# An antibody Fv against prefoldin subunit alpha

The target was prefoldin subunit alpha from an Archaeoglobi archaeon, part of a chaperone that holds unfolded proteins. The site was almost entirely helical, combining nonpolar and charged residues from near both ends of the chain.

Target sequence: MEKNESLRALQLLASQAEAIVQQMNVIQGAISEARETIEAMKALEAPSEILYPLGSGVYLQGEVKSAENVLMSVGSGVVVKKSREDAISVLEERIKEMTKRLEELATRYNEISAEVEKIRAQLEEKK

Starting Fv: VH: EVQLQQSGPELVKPGASVKISCKTSGYLFAYRYLYWVKQSLGKSLEWIGGNNPGLNTTTYKQFFKGKATLTVDKSSSTAYMELRSLTSEDSAVYYCARGNSIMNFAMDFWGQGTSVTVSS VL: DIVMTQSQKFMSTSVGDRVSVTCKSSQNLINFLAWYQQKPGQSPKALIYSISNRFSGVPDHFTGSGSGTDFTLTISNVQSADLAEYFCQQGFVRPLTFGGGTKLEIK

The predicted pose of the binder on its target:
Amino acid sequence: MEKNESLRALQLLASQAEAIVQQMNVIQGAISEARETIEAMKALEAPSEILYPLGSGVYLQGEVKSAENVLMSVGSGVVVKKSREDAISVLEERIKEMTKRLEELATRYNEISAEVEKIRAQLEEKK
Amino acid sequence: EVQLQQSGPELVKPGASVKISCKTSGYLFAYRYLYWVKQSLGKSLEWIGGNNPGLNTTTYKQFFKGKATLTVDKSSSTAYMELRSLTSEDSAVYYCARGNSIMNFAMDFWGQGTSVTVSS
Amino acid sequence: DIVMTQSQKFMSTSVGDRVSVTCKSSQNLINFLAWYQQKPGQSPKALIYSISNRFSGVPDHFTGSGSGTDFTLTISNVQSADLAEYFCQQGFVRPLTFGGGTKLEIK
């Protein structure tokens, strides 16, 4: 009874921890993409050659004609024109918010991990 | 893709120390256990201990508490094992391995191994 | 410490055969039992966790079974690439412990 209850608790906590790790992976990927985009915008010169991917390893050759402004998705299918500097600032703010969310998830994960360690220590003491 | 890359072979004299590294990539280092396992020539696998980087905790098999020191550097996603006061009995291949789950202690990915040879 | 016993240290078989590697624990493991494959000159590779769950990428001719203290890794339709040593491991209580290994030779 008590042993079975502890095992059920471990299974639930482990499932919750795995879900949190998956969420953290998604957020970390989004942060990395945003940082790469910021670096690309800082390094972008016009005119310059680009390769536009069509998918399946096929590319179109193109040219960036202006790098002073970009078109930026701001949610709900809305795209707005922003200066390069304003777009970088928006991405930096998004990175700050995502980093805060990542820290909250890390705190929840560590709480769950500590509870799992406690339950396992109890199981190791009992036969 | 998850990878655990260990430092290269070590040939050392008795009484010396060695520090083996295990650099990880392809996953969130802080949120999986990292274990160390010893394999002497022609023998089975022996668990040394492990780190929980998220909680900054370390556990050891009792025998290895005076022999091994297990540390992590989260900023570089790297685990380390230092073996001290080496004897010929410490000659083995040493593996790092990633824990599968915080619920069970199975090891889903393994490093390539680091050979340590203690010559008299 | 939980002692893991693989009573058969060496097994010989032929391509296409079905072979069973056995493992016994000194205590009830519930379901905290894993299997590893180690080919000559290589590091261990994870096969099975929680008695019967294959790790990603593990061929389905490896199956795990058993309960409590008696566990079996079954290799159906053995292939030459299955030449390896197989280890069971308990993940229930620290220190984690491994069986002594079973070397599978293929004629």

All complexes were modeled, so structures and binding outcomes alike are predictions, not measurements. Numbering runs sequentially along each chain instead of following an antibody scheme. Binder residues are marked heavy or light, and each variant was built on and compared with the current lead, initially the starting Fv.

## Contacts across the helical face

The first variant combined heavy L28H and Y33F with light F32N and F92H, and its predicted binding was weaker. Heavy H28 gained a hydrogen bond to target N25, but heavy F33 lacked the hydroxyl that had bonded to target E117. The light mutations gave up packing on target L7 and a backbone hydrogen bond to target R120. These losses may have outweighed the gains.

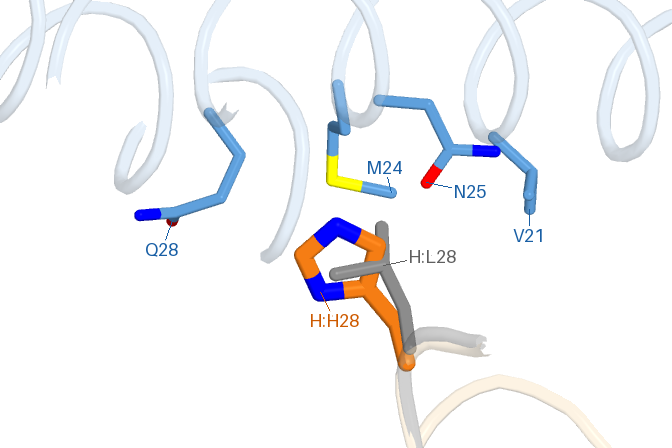
Heavy L28H is shown with the old side chain gray, the new one orange, and target V21, M24, N25 and Q28 blue. Here and below, any dashes link polar atoms that lie close in one sampled model; some don't hold up in repeat predictions, and the text doesn't count them.

Heavy L28I, G54F and I102L with light I30F made predicted binding much weaker. Heavy L102 reached target Y109 and S113, while heavy I28 lost target M24. Heavy F54 rested against target A106, Y109 and N110 but lacked the glycine's backbone hydrogen bond to N110, so the ring may have disturbed its loop.

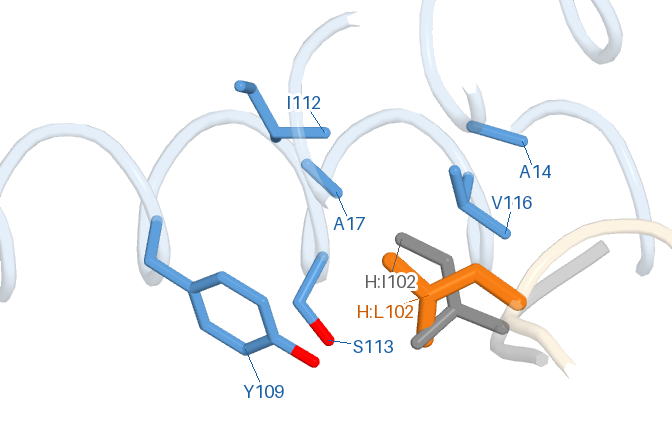
Heavy I102L is shown with target A14, A17, Y109, S113 and V116.

With heavy L55I, S101F and F105E plus light V93A, predicted binding was far weaker. No reliable complex emerged, leaving the new contacts unknown. In the lead, heavy L55 lay against target N110, S113 and A114, heavy F105 against target R120, and light V93 against target E124, so several packing sites changed at once.

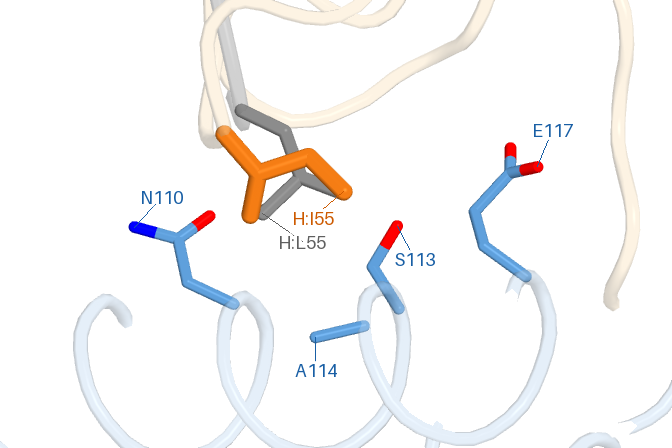
Heavy L55I appears beside target N110, S113, A114 and E117.

Heavy Y31W, I102W and M103L with light G91S also weakened predicted binding greatly, and the Fv could not be placed with confidence. Heavy Y31 had touched target M24, A106 and Y109, and heavy I102 target A14, A17 and V116. The tryptophans may have been too bulky for those surfaces.

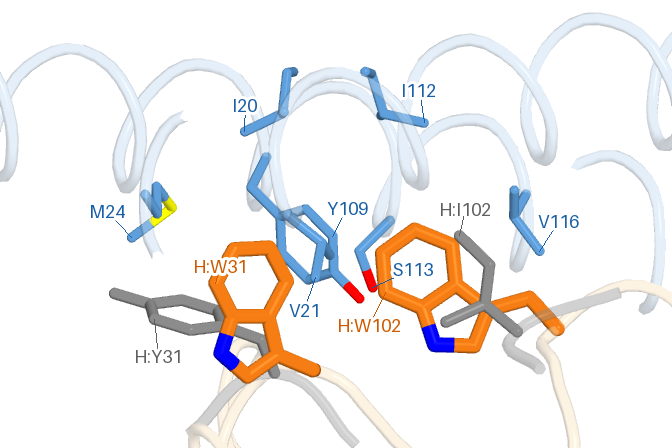
Heavy I102W and Y31W are drawn with target V21, M24, Y109 and V116.

Heavy Y31L, G54D and S101E with light I30V gave weaker predicted binding. The Fv sat differently: heavy position 31 moved from around target M24 and Y109 to L10 and R120, and light position 30 from target K3 and L7 to M24 and L102. Heavy E101 formed a salt bridge with target R120, which apparently did not make up for the rearrangement.

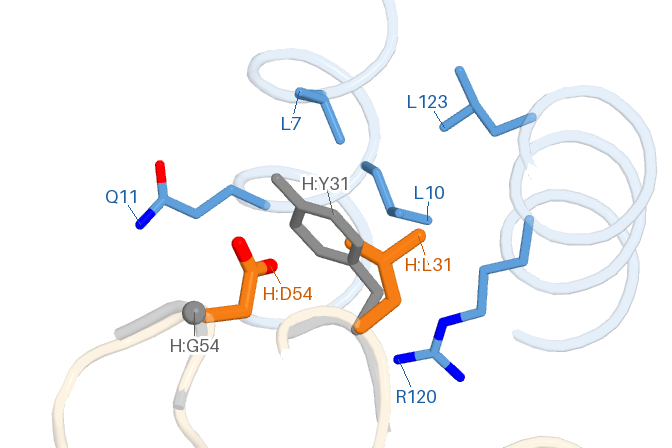
Heavy Y31L and G54D are shown near target L10, Q11 and R120, with the old binder laid onto the new pose.

## The light chain loops and their heavy chain neighbors

For heavy Y33N with light I30T, F92N and R94Y, predicted binding came out weaker. Target E117 lost both its hydrogen bond from heavy Y33 and its salt bridge with light R94, and neither replacement held a steady contact. Leaving that carboxylate without its partners was a plausible cost.

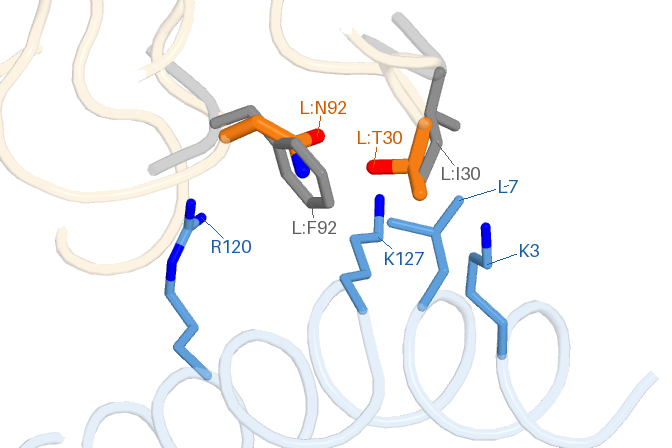
Light I30T and F92N appear with target K3, L7, R120 and K127.

Heavy L28I and N52H with light I30D and G91K left predicted binding far weaker, with no dependable model of the complex. Heavy N52 had hydrogen-bonded to target S113, and the light G91 backbone to target R120. A lysine there could have added both bulk and positive charge beside the arginine.

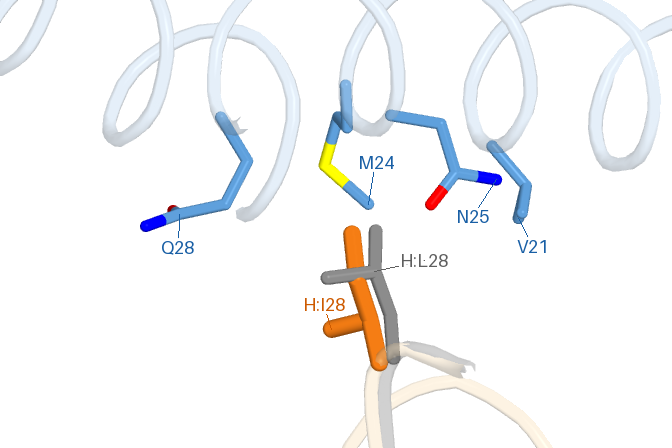
Heavy L28I is laid onto the earlier pose near target V21, M24, N25 and Q28.

The single mutation light V93G made predicted binding much weaker. The valine had packed against target E124, and the variant had no trustworthy placement. Glycine removes that side chain and frees the backbone, which may have loosened the loop that also met target R120 and E117.

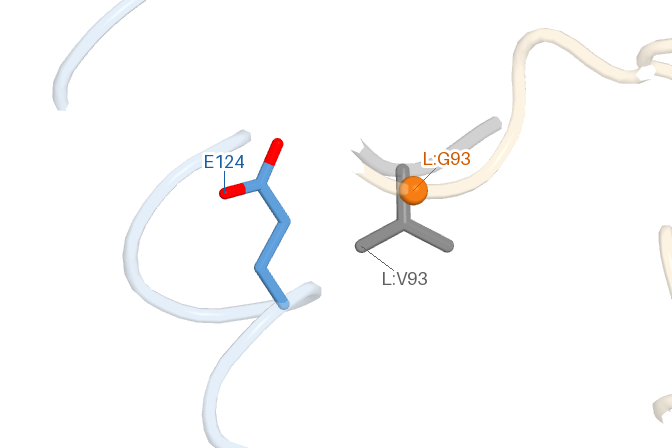
Light V93G is laid onto the earlier pose beside target E124.

Combining heavy L28Y, L55E and M103F with light I30V gave far weaker predicted binding. Each original residue had supplied packing, including heavy M103 against target L10, Q11 and A14. The new complex was too uncertain to show what had been lost.

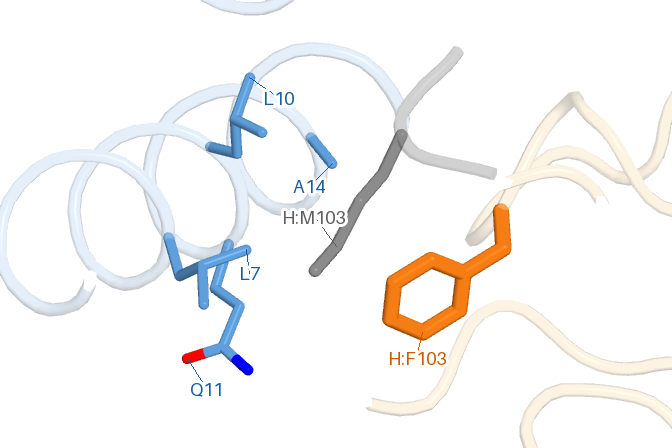
Heavy M103F is overlaid on the earlier pose with target L7, L10, Q11 and A14.

Light R94E alone weakened predicted binding sharply. It reversed the charge that had formed a salt bridge with target E117. No reliable pose was found, but repulsion from target E117 and nearby E124 was a likely cause.

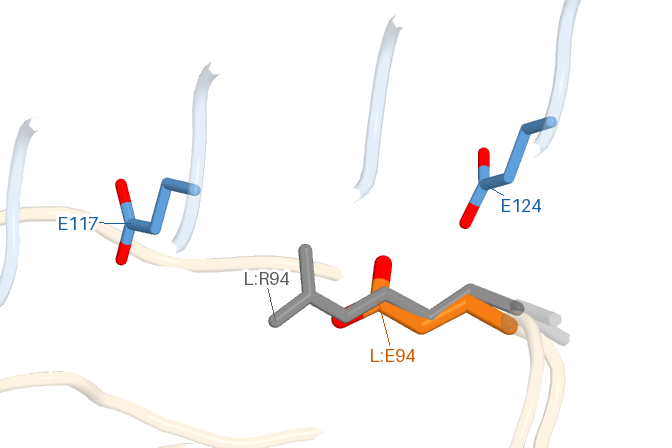
Light R94E is shown with target E117 and E124.

Heavy L55H and I102Y with light I30K and R94K produced weaker predicted binding. Light K94 kept the positive charge but not the salt bridge, and light K30 sat near the like charge of target K3. Heavy Y102 made no steady contact, heavy H55 only grazed target S113, and the hydrogen bonds from heavy N52 and G54 disappeared.

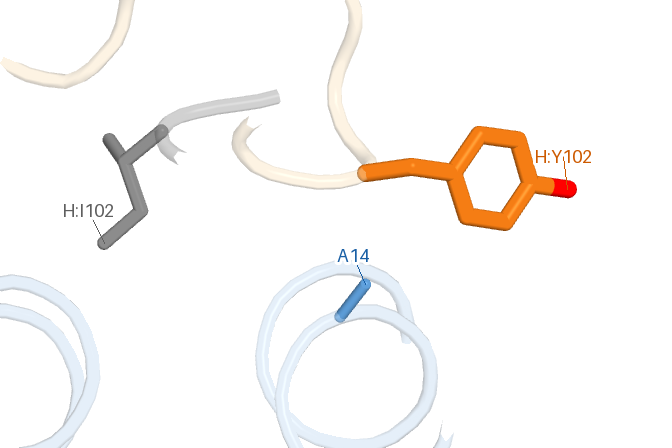
Heavy I102Y is shown near target A14, with the old binder laid onto the new pose.

## CDR-H3 and the surrounding loops

Heavy F105W left predicted binding about the same, and it was not kept. Tryptophan lay against target R120 as phenylalanine had. Added contacts elsewhere, including light I30 and F92 on target L123, brought no clear benefit.

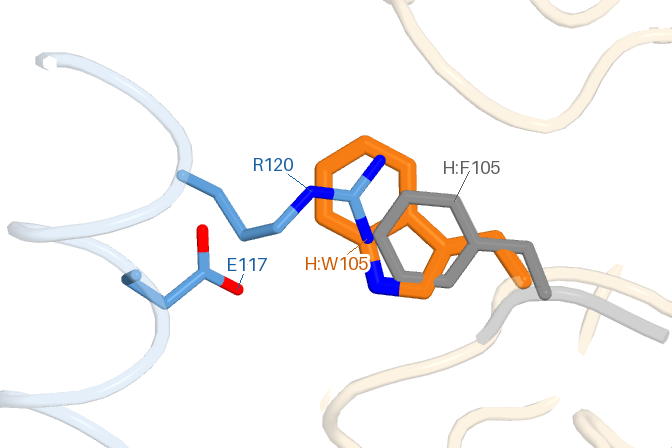
Heavy F105W appears beside target E117 and R120.

With heavy I102L alone, predicted binding was stronger, and this variant became the current lead. Leucine kept the isoleucine's contacts with target A14, A17 and V116 and added Y109 and S113, probably because branching farther from the backbone suited this patch. Light R94 gained contacts with target E124, while light G91 lost its hydrogen bond to target R120. The same mutation had been in the second variant, suggesting that its companions caused that decline.

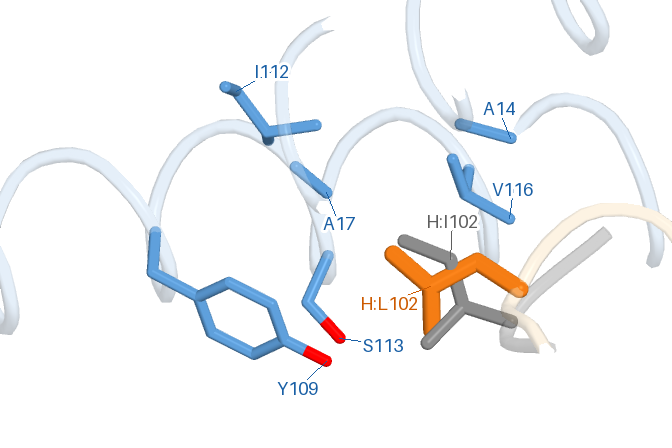
Heavy I102L is drawn among target A14, A17, Y109, I112, S113 and V116.

Adding heavy Y31A, N100P, M103Y and F105L strengthened predicted binding again, and all four were carried into the current lead. Heavy A31 kept the backbone hydrogen bond and packing with target Y109, trading target M24 and A106 for V21. Heavy Y103 and L105 preserved their predecessors' contacts, and the heavy L102 backbone gained a hydrogen bond to target R120. Heavy P100 only brushed target E18 but may have stiffened the loop. No single mutation could be credited.

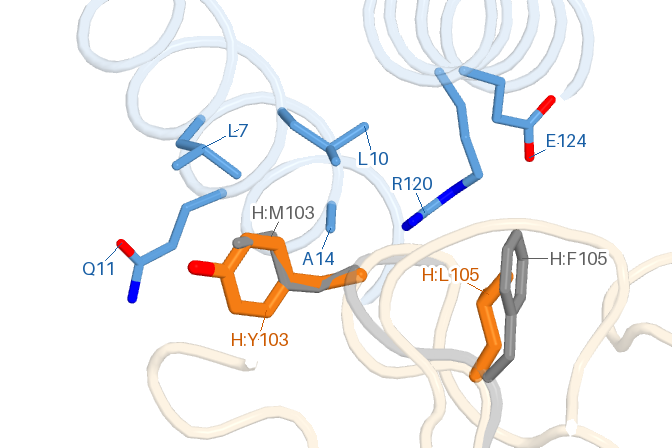
Heavy M103Y and F105L are shown with target L7, L10, Q11, A14, R120 and E124.

After heavy Y103F, predicted binding was essentially unchanged, and the tyrosine stayed. Phenylalanine kept the packing on target L10 and Q11 and the backbone bond to target R120, and also touched target A14. The hydroxyl therefore seemed to contribute little.

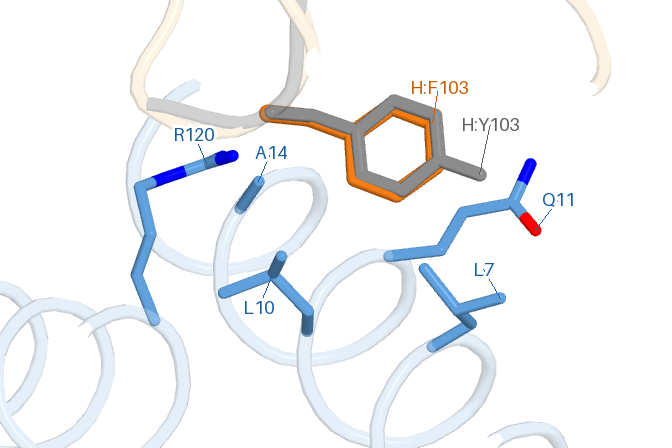
Heavy Y103F appears with target L10, Q11, A14 and R120.

Heavy L28W, L55F, Y103T and L105S together made predicted binding far weaker, and the pose was uncertain. Small polar residues replaced side chains that had covered target L10, Q11 and R120, while large rings replaced leucines near target M24 and A114. Lost packing, crowding or both could have been responsible.

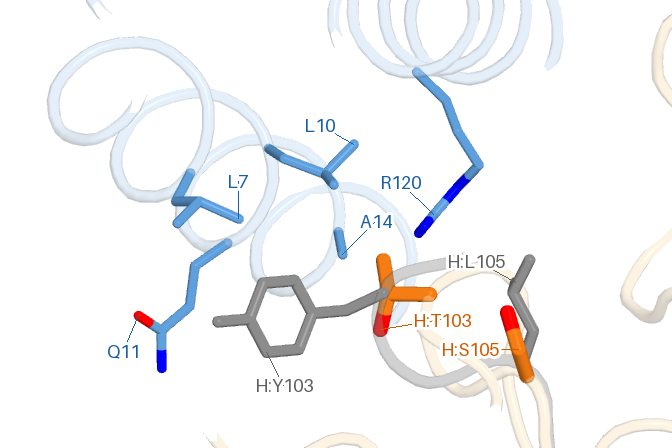
Heavy Y103T and L105S are laid onto the earlier pose near target L10, Q11 and R120.

Heavy L28N, N52Q and Y103R with light F92Y gave much weaker predicted binding, without a credible complex to inspect. Heavy L28 had rested on target M24 and N25, and heavy Y103 on target L10 and Q11, surfaces that may have suited the more polar replacements poorly. Lengthening heavy N52 could also have broken its bond to target S113.

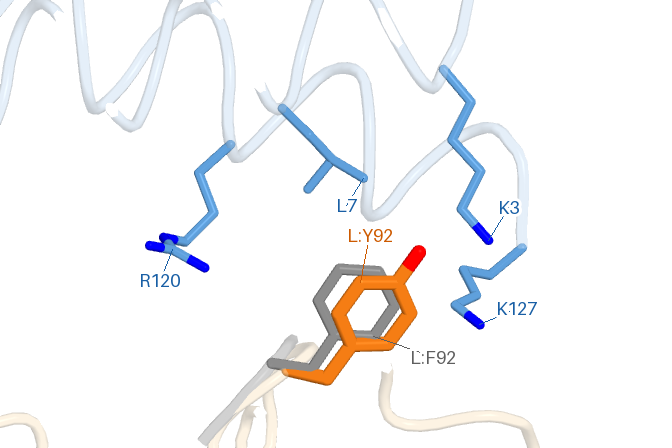
Light F92Y is overlaid on the earlier pose with target K3, L7, R120 and K127.

## The whole interface

The best design carried heavy Y31A, N100P, I102L, M103Y and F105L with an unchanged light chain. Its predicted binding was far stronger than that of the starting Fv, and its interface was modeled with confidence.

Final Fv: VH: EVQLQQSGPELVKPGASVKISCKTSGYLFAARYLYWVKQSLGKSLEWIGGNNPGLNTTTYKQFFKGKATLTVDKSSSTAYMELRSLTSEDSAVYYCARGPSLYNLAMDFWGQGTSVTVSS VL: DIVMTQSQKFMSTSVGDRVSVTCKSSQNLINFLAWYQQKPGQSPKALIYSISNRFSGVPDHFTGSGSGTDFTLTISNVQSADLAEYFCQQGFVRPLTFGGGTKLEIK

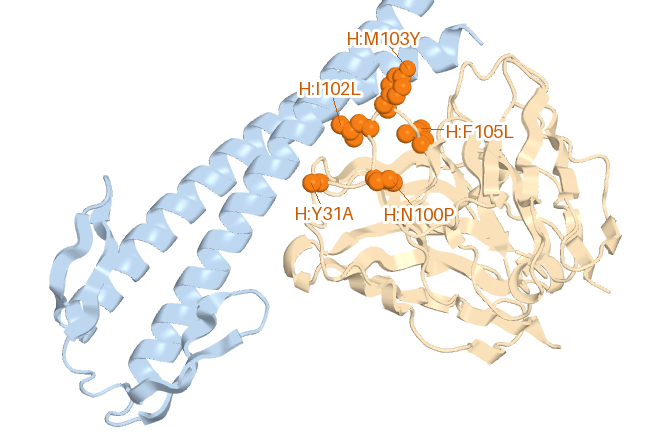
The final complex is shown with the target pale blue, the binder pale orange, and side chains that differ from the start as orange spheres.

The predictions favored a largely nonpolar CDR-H3 spanning the helices: leucine at heavy 102 against target A14, Y109, S113 and V116, and tyrosine or phenylalanine at heavy 103 against target L10 and Q11. Target R120 was held by a hydrophobic side chain at heavy 105 and by backbone hydrogen bonds from heavy 102, heavy 103 and light 92. Alanine sufficed at heavy 31.

Around this center, they favored keeping light R94 for target E117 and E124, with light V93 beside it. Heavy Y33, N52 and G54 supplied hydrogen bonds, and heavy L28 and L55 and light I30 and F32 supplied packing, although these were only ever changed in combination. The clearest things to avoid were a negative charge at light 94 and glycine at light 93. Less directly, the predictions disfavored aromatic rings at heavy 102 and polar residues at heavy 105.